# Side-chain replacements in a minibinder against the DsbD N-terminal domain

How can a small helical protein grip a surface made largely of loops, where oily side chains lie among exposed backbone groups? It has to cover the nonpolar patches while compensating for the hydrogen bonds that buried polar groups can no longer make with water. That is the problem posed by this site on the target, a thiol:disulfide interchange protein DsbD N-terminal domain-containing protein. All structures and outcomes here are predictions from a structural model, unverified by experiment.

Target sequence: MKKSWLLFAALLVTLGAMAQVKDPVKWTFAAKKKADKVYEVTVTAVMAKPWHIYSQTTPDGGPIPTKLTFKSNPLVTMDGKAKEVGTLKVDHDQNFGVDVKYYYESVVFVQTVKLKGNVKTNIAGNVEYMACDDSQCLPPTTKSFDIKLQ

Starting 74-residue binder: DYEKNMAVARFLRRVFPGMSEEQAYAYARFLRNYYRNNVGAPEEAIRNFIRYFFNGQMSDDDISELIRLLEELQ

Modelled complex:
Amino acid sequence: MKKSWLLFAALLVTLGAMAQVKDPVKWTFAAKKKADKVYEVTVTAVMAKPWHIYSQTTPDGGPIPTKLTFKSNPLVTMDGKAKEVGTLKVDHDQNFGVDVKYYYESVVFVQTVKLKGNVKTNIAGNVEYMACDDSQCLPPTTKSFDIKLQ
Amino acid sequence: DYEKNMAVARFLRRVFPGMSEEQAYAYARFLRNYYRNNVGAPEEAIRNFIRYFFNGQMSDDDISELIRLLEELQ
Repeated sequence: MKKSWLLFAALLVTLGAMAQVKDPVKWTFAAKKKADKVYEVTVTAVMAKPWHIYSQTTPDGGPIPTKLTFKSNPLVTMDGKAKEVGTLKVDHDQNFGVDVKYYYESVVFVQTVKLKGNVKTNIAGNVEYMACDDSQCLPPTTKSFDIKLQ
Repeated sequence: DYEKNMAVARFLRRVFPGMSEEQAYAYARFLRNYYRNNVGAPEEAIRNFIRYFFNGQMSDDDISELIRLLEELQ
């Protein structure tokens, strides 16, 4: 009889920790010099299967689109919006009830930046994202970055 | 709206005691925005979404209370 209480207590502990799924997304932040005064800033997500994150352009009303925010820097110019490099999936999501655009496995967000002079500086900012699988979503999360332009 | 997000976050932490304050607040912000964007949907659709969103671990009674709270805090 005492052993069945220990099993019951262990079950209660696991139920109480329901929301403690570890973040399945690993982020890497880097910059690559492409030409004189021209850099590509890369924000790379690698997702453990079967987790996915959403395109910057996923329709409203559902999951949070991935959002890159760059801290203002007077020494650089942002050249357009970040491009997405990955295998884009487009489906009607039965759980959210809307069309969604998403990636699983990996995606790279590529922002071209131009230096205004022959200077050393950095690109700082954050990425906000929401990871879901077929049975749940994790809370929207923000990761900060500070990338040297060498 | 910090105070309204905190009200939903406190509810979520009562339902899921292992949930951190930061996680609960992030969920609350999302759910309030989701509800605002889906106010015209049938309640059963919203209930099914919440059931999915929390991996079926929120009871039907707690789902009903969450929906009432989200409605009240509009």

Each variant makes its replacements in the parent sequence, meaning the best binder so far.

## 1. Position 18

Consider G to Q at position 18. Does it raise, lower, or preserve binding to the target? It roughly preserves predicted binding. This loop glycine makes a backbone hydrogen bond to target Q20, whereas glutamine only grazes target A19. The bond appears dispensable, and the parent sequence stays.

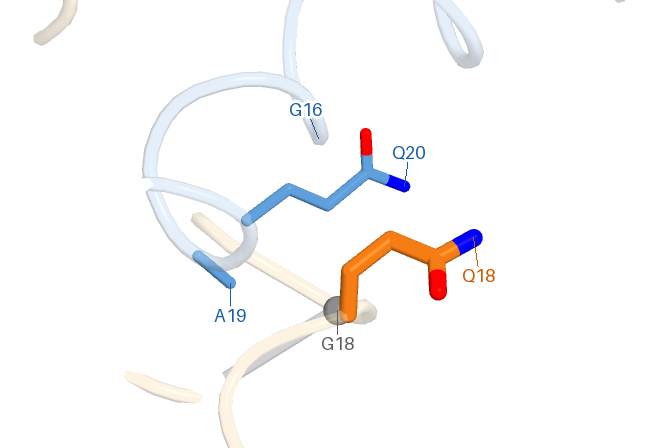
G to Q at position 18, with the old residue gray, the new one orange, and target G16, A19 and Q20 blue. These views use one predicted model apiece and draw its polar contacts as dashes; the discussion ignores those that don't recur across predictions.

## 2. Positions 7 and 37

Do A to R at position 7 and N to A at position 37 leave affinity intact? Yes, predicted affinity is about the same. Position 7, in helix 1, makes no lasting target contact either way. In helix 2, alanine only brushes target G61, where asparagine packs. Neither replacement is kept.

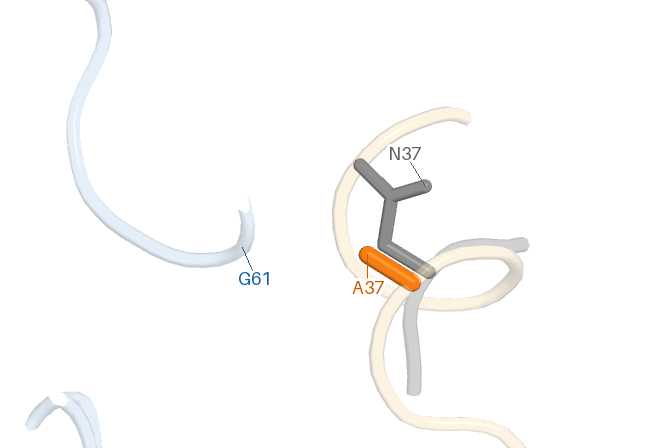
N to A at position 37, beside target G61.

## 3. Position 38

How does N to L at position 38 alter recognition of the target? Predicted recognition worsens sharply. This helix 2 asparagine hydrogen-bonds to the backbone of target G61, and with leucine no reliable binding arrangement emerges. Leucine is similar in size, so the missing polar amide is the likely cause.

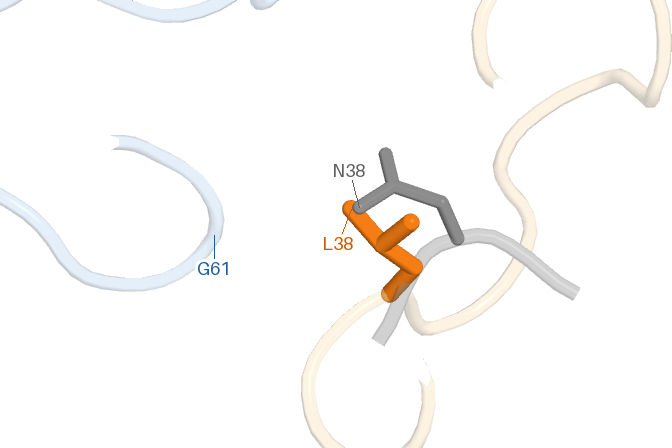
N to L at position 38, beside target G61.

## 4. Position 27

Consider Y to H at position 27. Does binding rise, fall, or hold? It is predicted to fall. From helix 2, tyrosine hydrogen-bonds to the backbone of target C137 and lies against L138 and P139. Histidine keeps only the P139 contact, probably because it is shorter. The binder shifts, bringing its N48 against target N95 and F96 but breaking the salt bridge from its R29 to target E128.

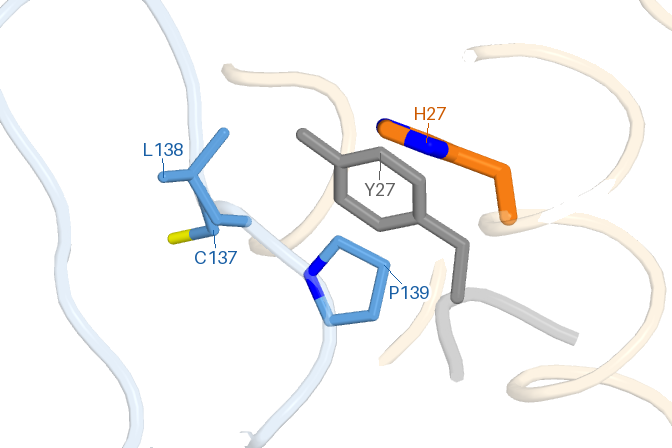
Y to H at position 27, with target C137, L138 and P139.

## 5. Position 54

Does F to V at position 54 leave affinity intact? No, predicted affinity drops steeply. The helix 3 phenylalanine rests against target M18, while the valine variant cannot be placed with confidence. Valine may lack the reach and surface to cover that methionine.

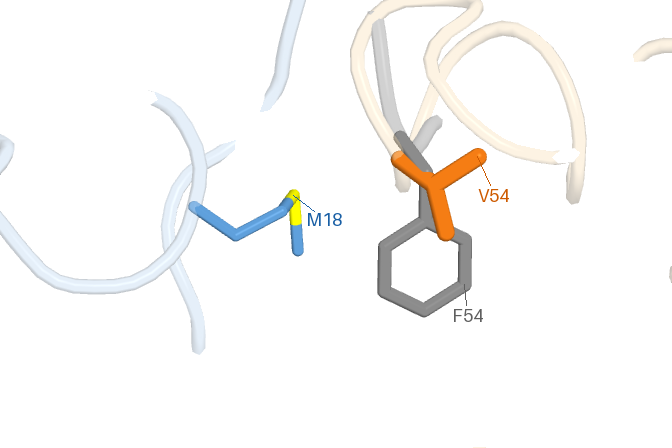
F to V at position 54, beside target M18.

## 6. Position 52

How does Y to L at position 52 alter recognition? Modelled recognition becomes far worse. This helix 3 tyrosine fits against target N95 and the loop from D134 to C137, and hydrogen-bonds to the backbone of target D133 and Q136. Leucine has neither ring nor hydroxyl, and no dependable complex results.

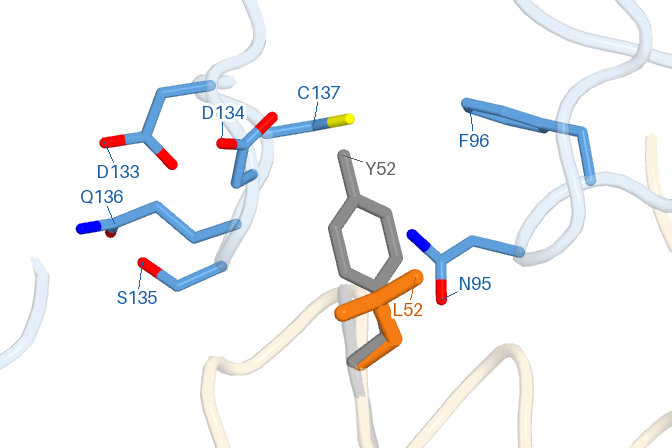
Y to L at position 52, overlaid on the parent's pose, with target N95, F96 and D133 to C137.

## 7. Position 49

Consider F to M at position 49. Does it raise, lower, or preserve binding? It raises predicted binding. In helix 3, methionine retains phenylalanine's contact with target F96 and also reaches N95. Binder Y34 now meets target G61 and G62 and hydrogen-bonds to the F96 backbone, although binder G18 loses its bond to target Q20. A flexible chain may let neighbouring residues settle better than a rigid ring does. This variant becomes the parent sequence.

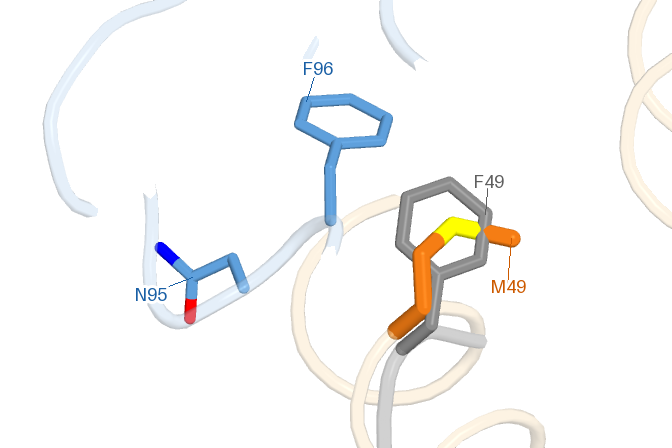
F to M at position 49, with target N95 and F96.

## 8. Positions 26 and 52

Do A to S at position 26 and Y to K at position 52 leave affinity intact? No, computed affinity falls greatly, and the binder's placement becomes uncertain. The helix 2 alanine only skims target P139 and P140, whereas the tyrosine packs broadly and bonds to the target backbone. Losing tyrosine is the likelier cause, though serine is not tested alone.

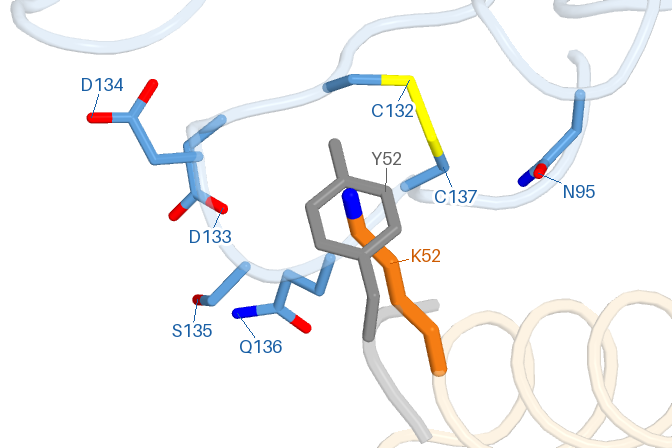
Y to K at position 52, with target N95 and C132 to C137.

## 9. Position 45

How does A to K at position 45 alter recognition? Predicted recognition is essentially unchanged. The helix 3 alanine has no stable contact, while lysine reaches target G97 and hydrogen-bonds to its backbone. The cost of ordering and desolvating lysine may offset that gain. The parent sequence stays.

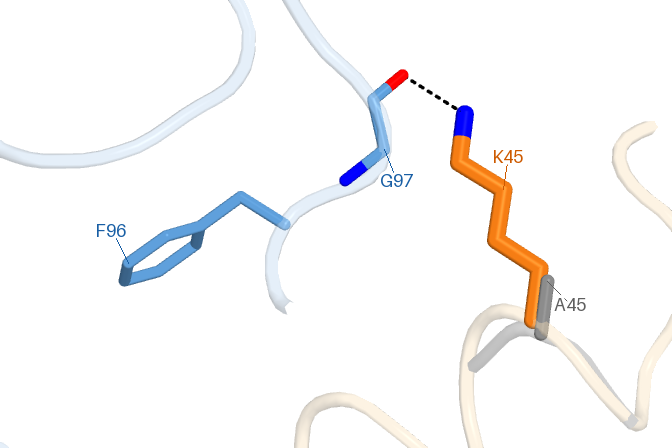
A to K at position 45, with target F96 and G97.

## 10. Position 52

Consider Y to E at position 52. Does binding rise, fall, or hold? It is predicted to fall sharply, leaving no convincing bound structure. Glutamate cannot reproduce the ring's broad packing, and its charge may be unwelcome near target D133 and D134.

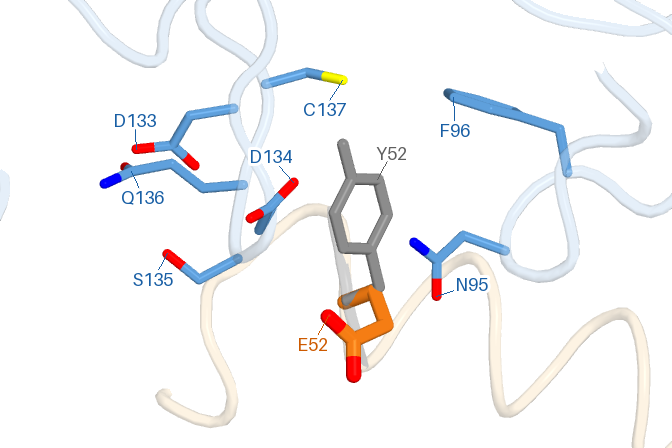
Y to E at position 52, overlaid on the parent's pose, with target N95, F96 and D133 to C137.

## 11. Position 16

Does F to W at position 16 leave affinity intact? No, expected affinity is much lower. Either ring at this loop position touches target M18. With tryptophan, however, binder Q23, Y27 and F30 lose contact with target P139, L138 and P63, respectively. The larger ring may nudge helix 2 out of its close fit.

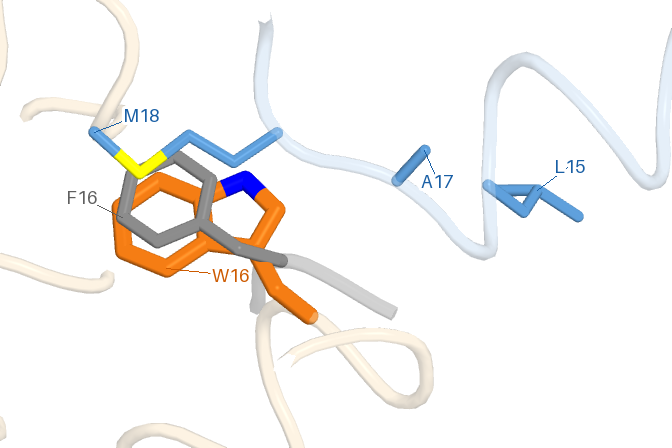
F to W at position 16, with target L15, A17 and M18.

## 12. Positions 27 and 52

How do Y to F at position 27 and Y to E at position 52 alter recognition? Predicted recognition worsens greatly, with no reliable docking. Phenylalanine lacks the hydroxyl with which binder Y27 bonds to target C137. But glutamate at 52 is very damaging alone, so that hydroxyl's value remains unknown.

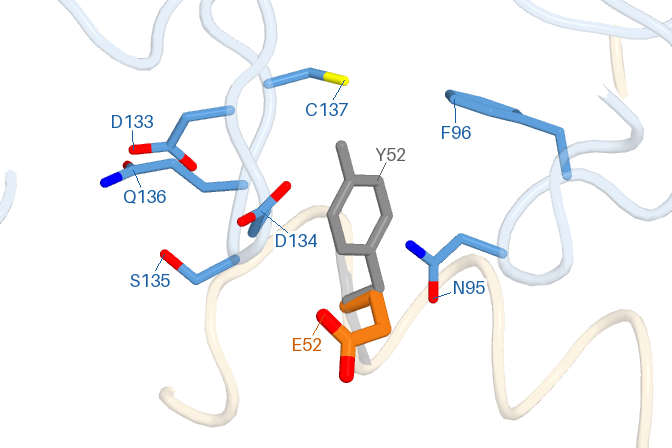
Y to E at position 52, overlaid on the parent's pose, with target N95, F96 and D133 to C137.

## 13. Position 23

Consider Q to D at position 23. Does it raise, lower, or preserve binding? It raises modelled binding. This helix 2 residue becomes shorter and negatively charged but still lies against target P139, while binder Q57 loses contact with target M18. The contacts do not explain the gain. D23 joins M49 in the parent sequence.

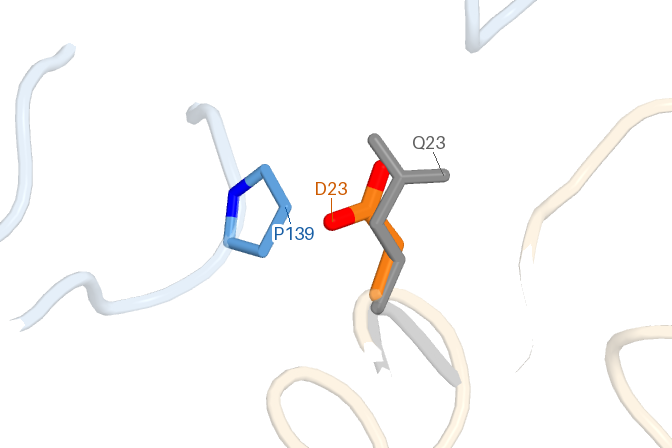
Q to D at position 23, beside target P139.

## 14. Position 53

Does F to S at position 53 leave affinity intact? No, predicted affinity drops a long way. The helix 3 phenylalanine nestles against target F96, M130 and C137, and its backbone hydrogen-bonds to that of C137. Serine merely grazes C137, and is probably too small and polar for this oily patch.

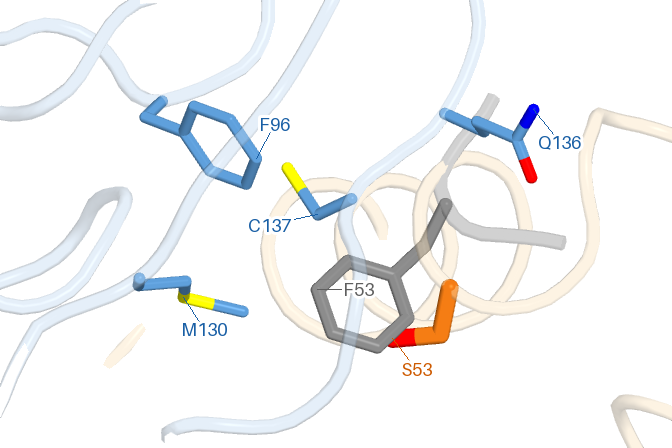
F to S at position 53, with target F96, M130, Q136 and C137.

## 15. Position 52

How does Y to I at position 52 alter recognition? Computed recognition is far poorer. Tyrosine's packing and hydrogen bonds along target D133 to C137 give way to an uncertain complex. As with leucine, hydrophobicity alone seems insufficient.

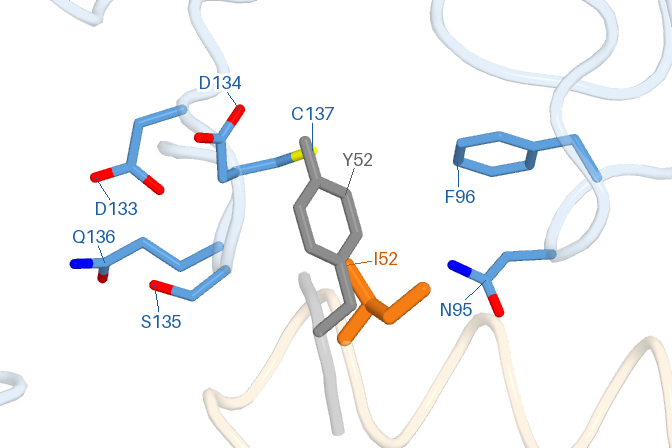
Y to I at position 52, with target N95, F96 and D133 to C137.

## 16. Position 30

Consider F to M at position 30. Does binding rise, fall, or hold? It is expected to fall steeply. From helix 2, the ring sits among target G62, P63, I64, F96, M130 and P140, whereas methionine yields no trustworthy placement. The exchange that helps at position 49 may here remove a flat, rigid shape that the pocket needs.

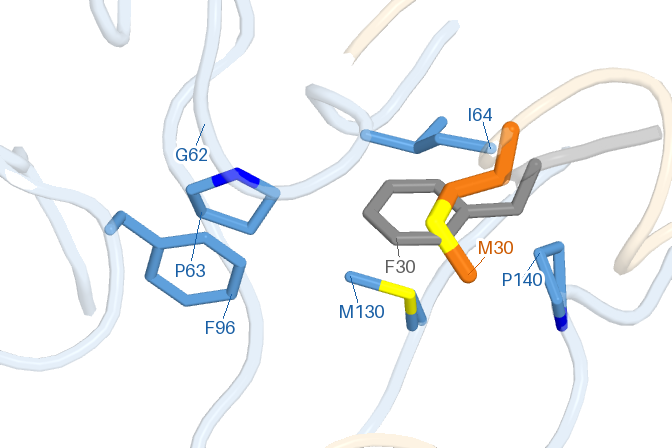
F to M at position 30, with target G62, P63, I64, F96, M130 and P140.

## 17. Positions 45 and 53

Do A to K at position 45 and F to V at position 53 leave affinity intact? No, predicted affinity actually increases greatly, and both replacements are kept. Lysine again bonds to the backbone of target G97. Valine gives up target M130 but, unlike serine, retains the F96 and C137 packing and the backbone bond. Binder A26 and N37 gain contact with target P140 and G61, respectively, while losses include the bond from binder Y52 to target Q136.

Lysine alone changes little in an earlier parent sequence, which points to valine or to the combination, but no variant isolates valine.

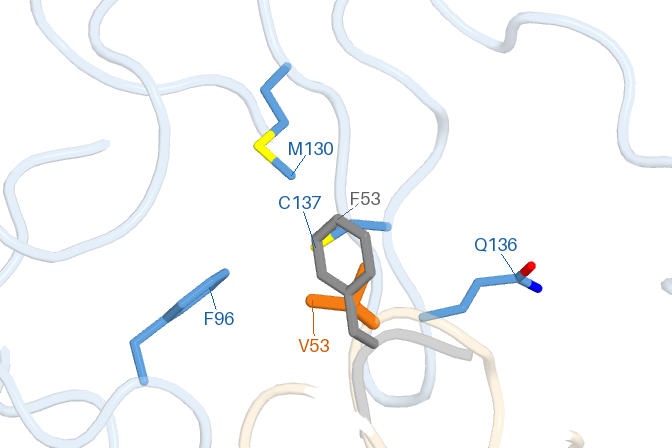
F to V at position 53, with target F96, M130, Q136 and C137.

## What does this target want from a binder?

Variant 17 is the best overall. It carries D23, K45, M49 and V53, and is predicted to bind far better than the start, with a confidently modelled interface.

Final sequence: DYEKNMAVARFLRRVFPGMSEEDAYAYARFLRNYYRNNVGAPEEKIRNMIRYVFNGQMSDDDISELIRLLEELQ

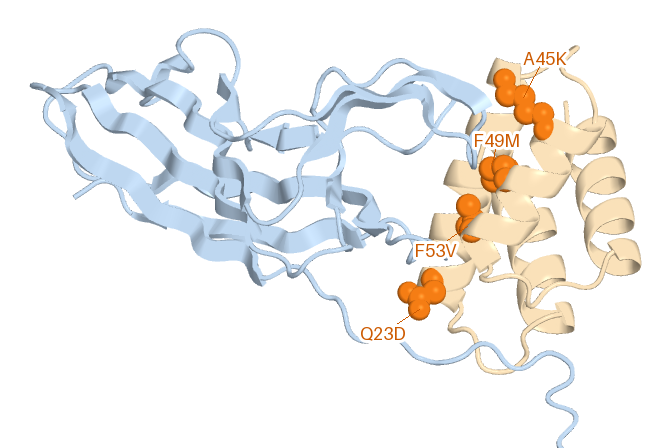
The final complex, with the target pale blue, the binder pale orange, and side chains that differ from the start as orange spheres.

The predictions favor an aromatic core on the binder: F30 against target I64, F96 and M130, F16 and F54 against target M18, and tyrosines at 27 and 52 that combine packing with hydrogen bonds to the target backbone. They also favor a polar asparagine at 38, flexible methionine at 49, aspartate at 23, and a nonpolar residue at 53, with valine alongside lysine at 45 faring best.

They disfavor aliphatic or charged replacements at 52, tryptophan at 16, histidine at 27, methionine at 30, leucine at 38, serine at 53 and valine at 54. Matching each patch in shape and polarity appears to matter more than simply adding contacts.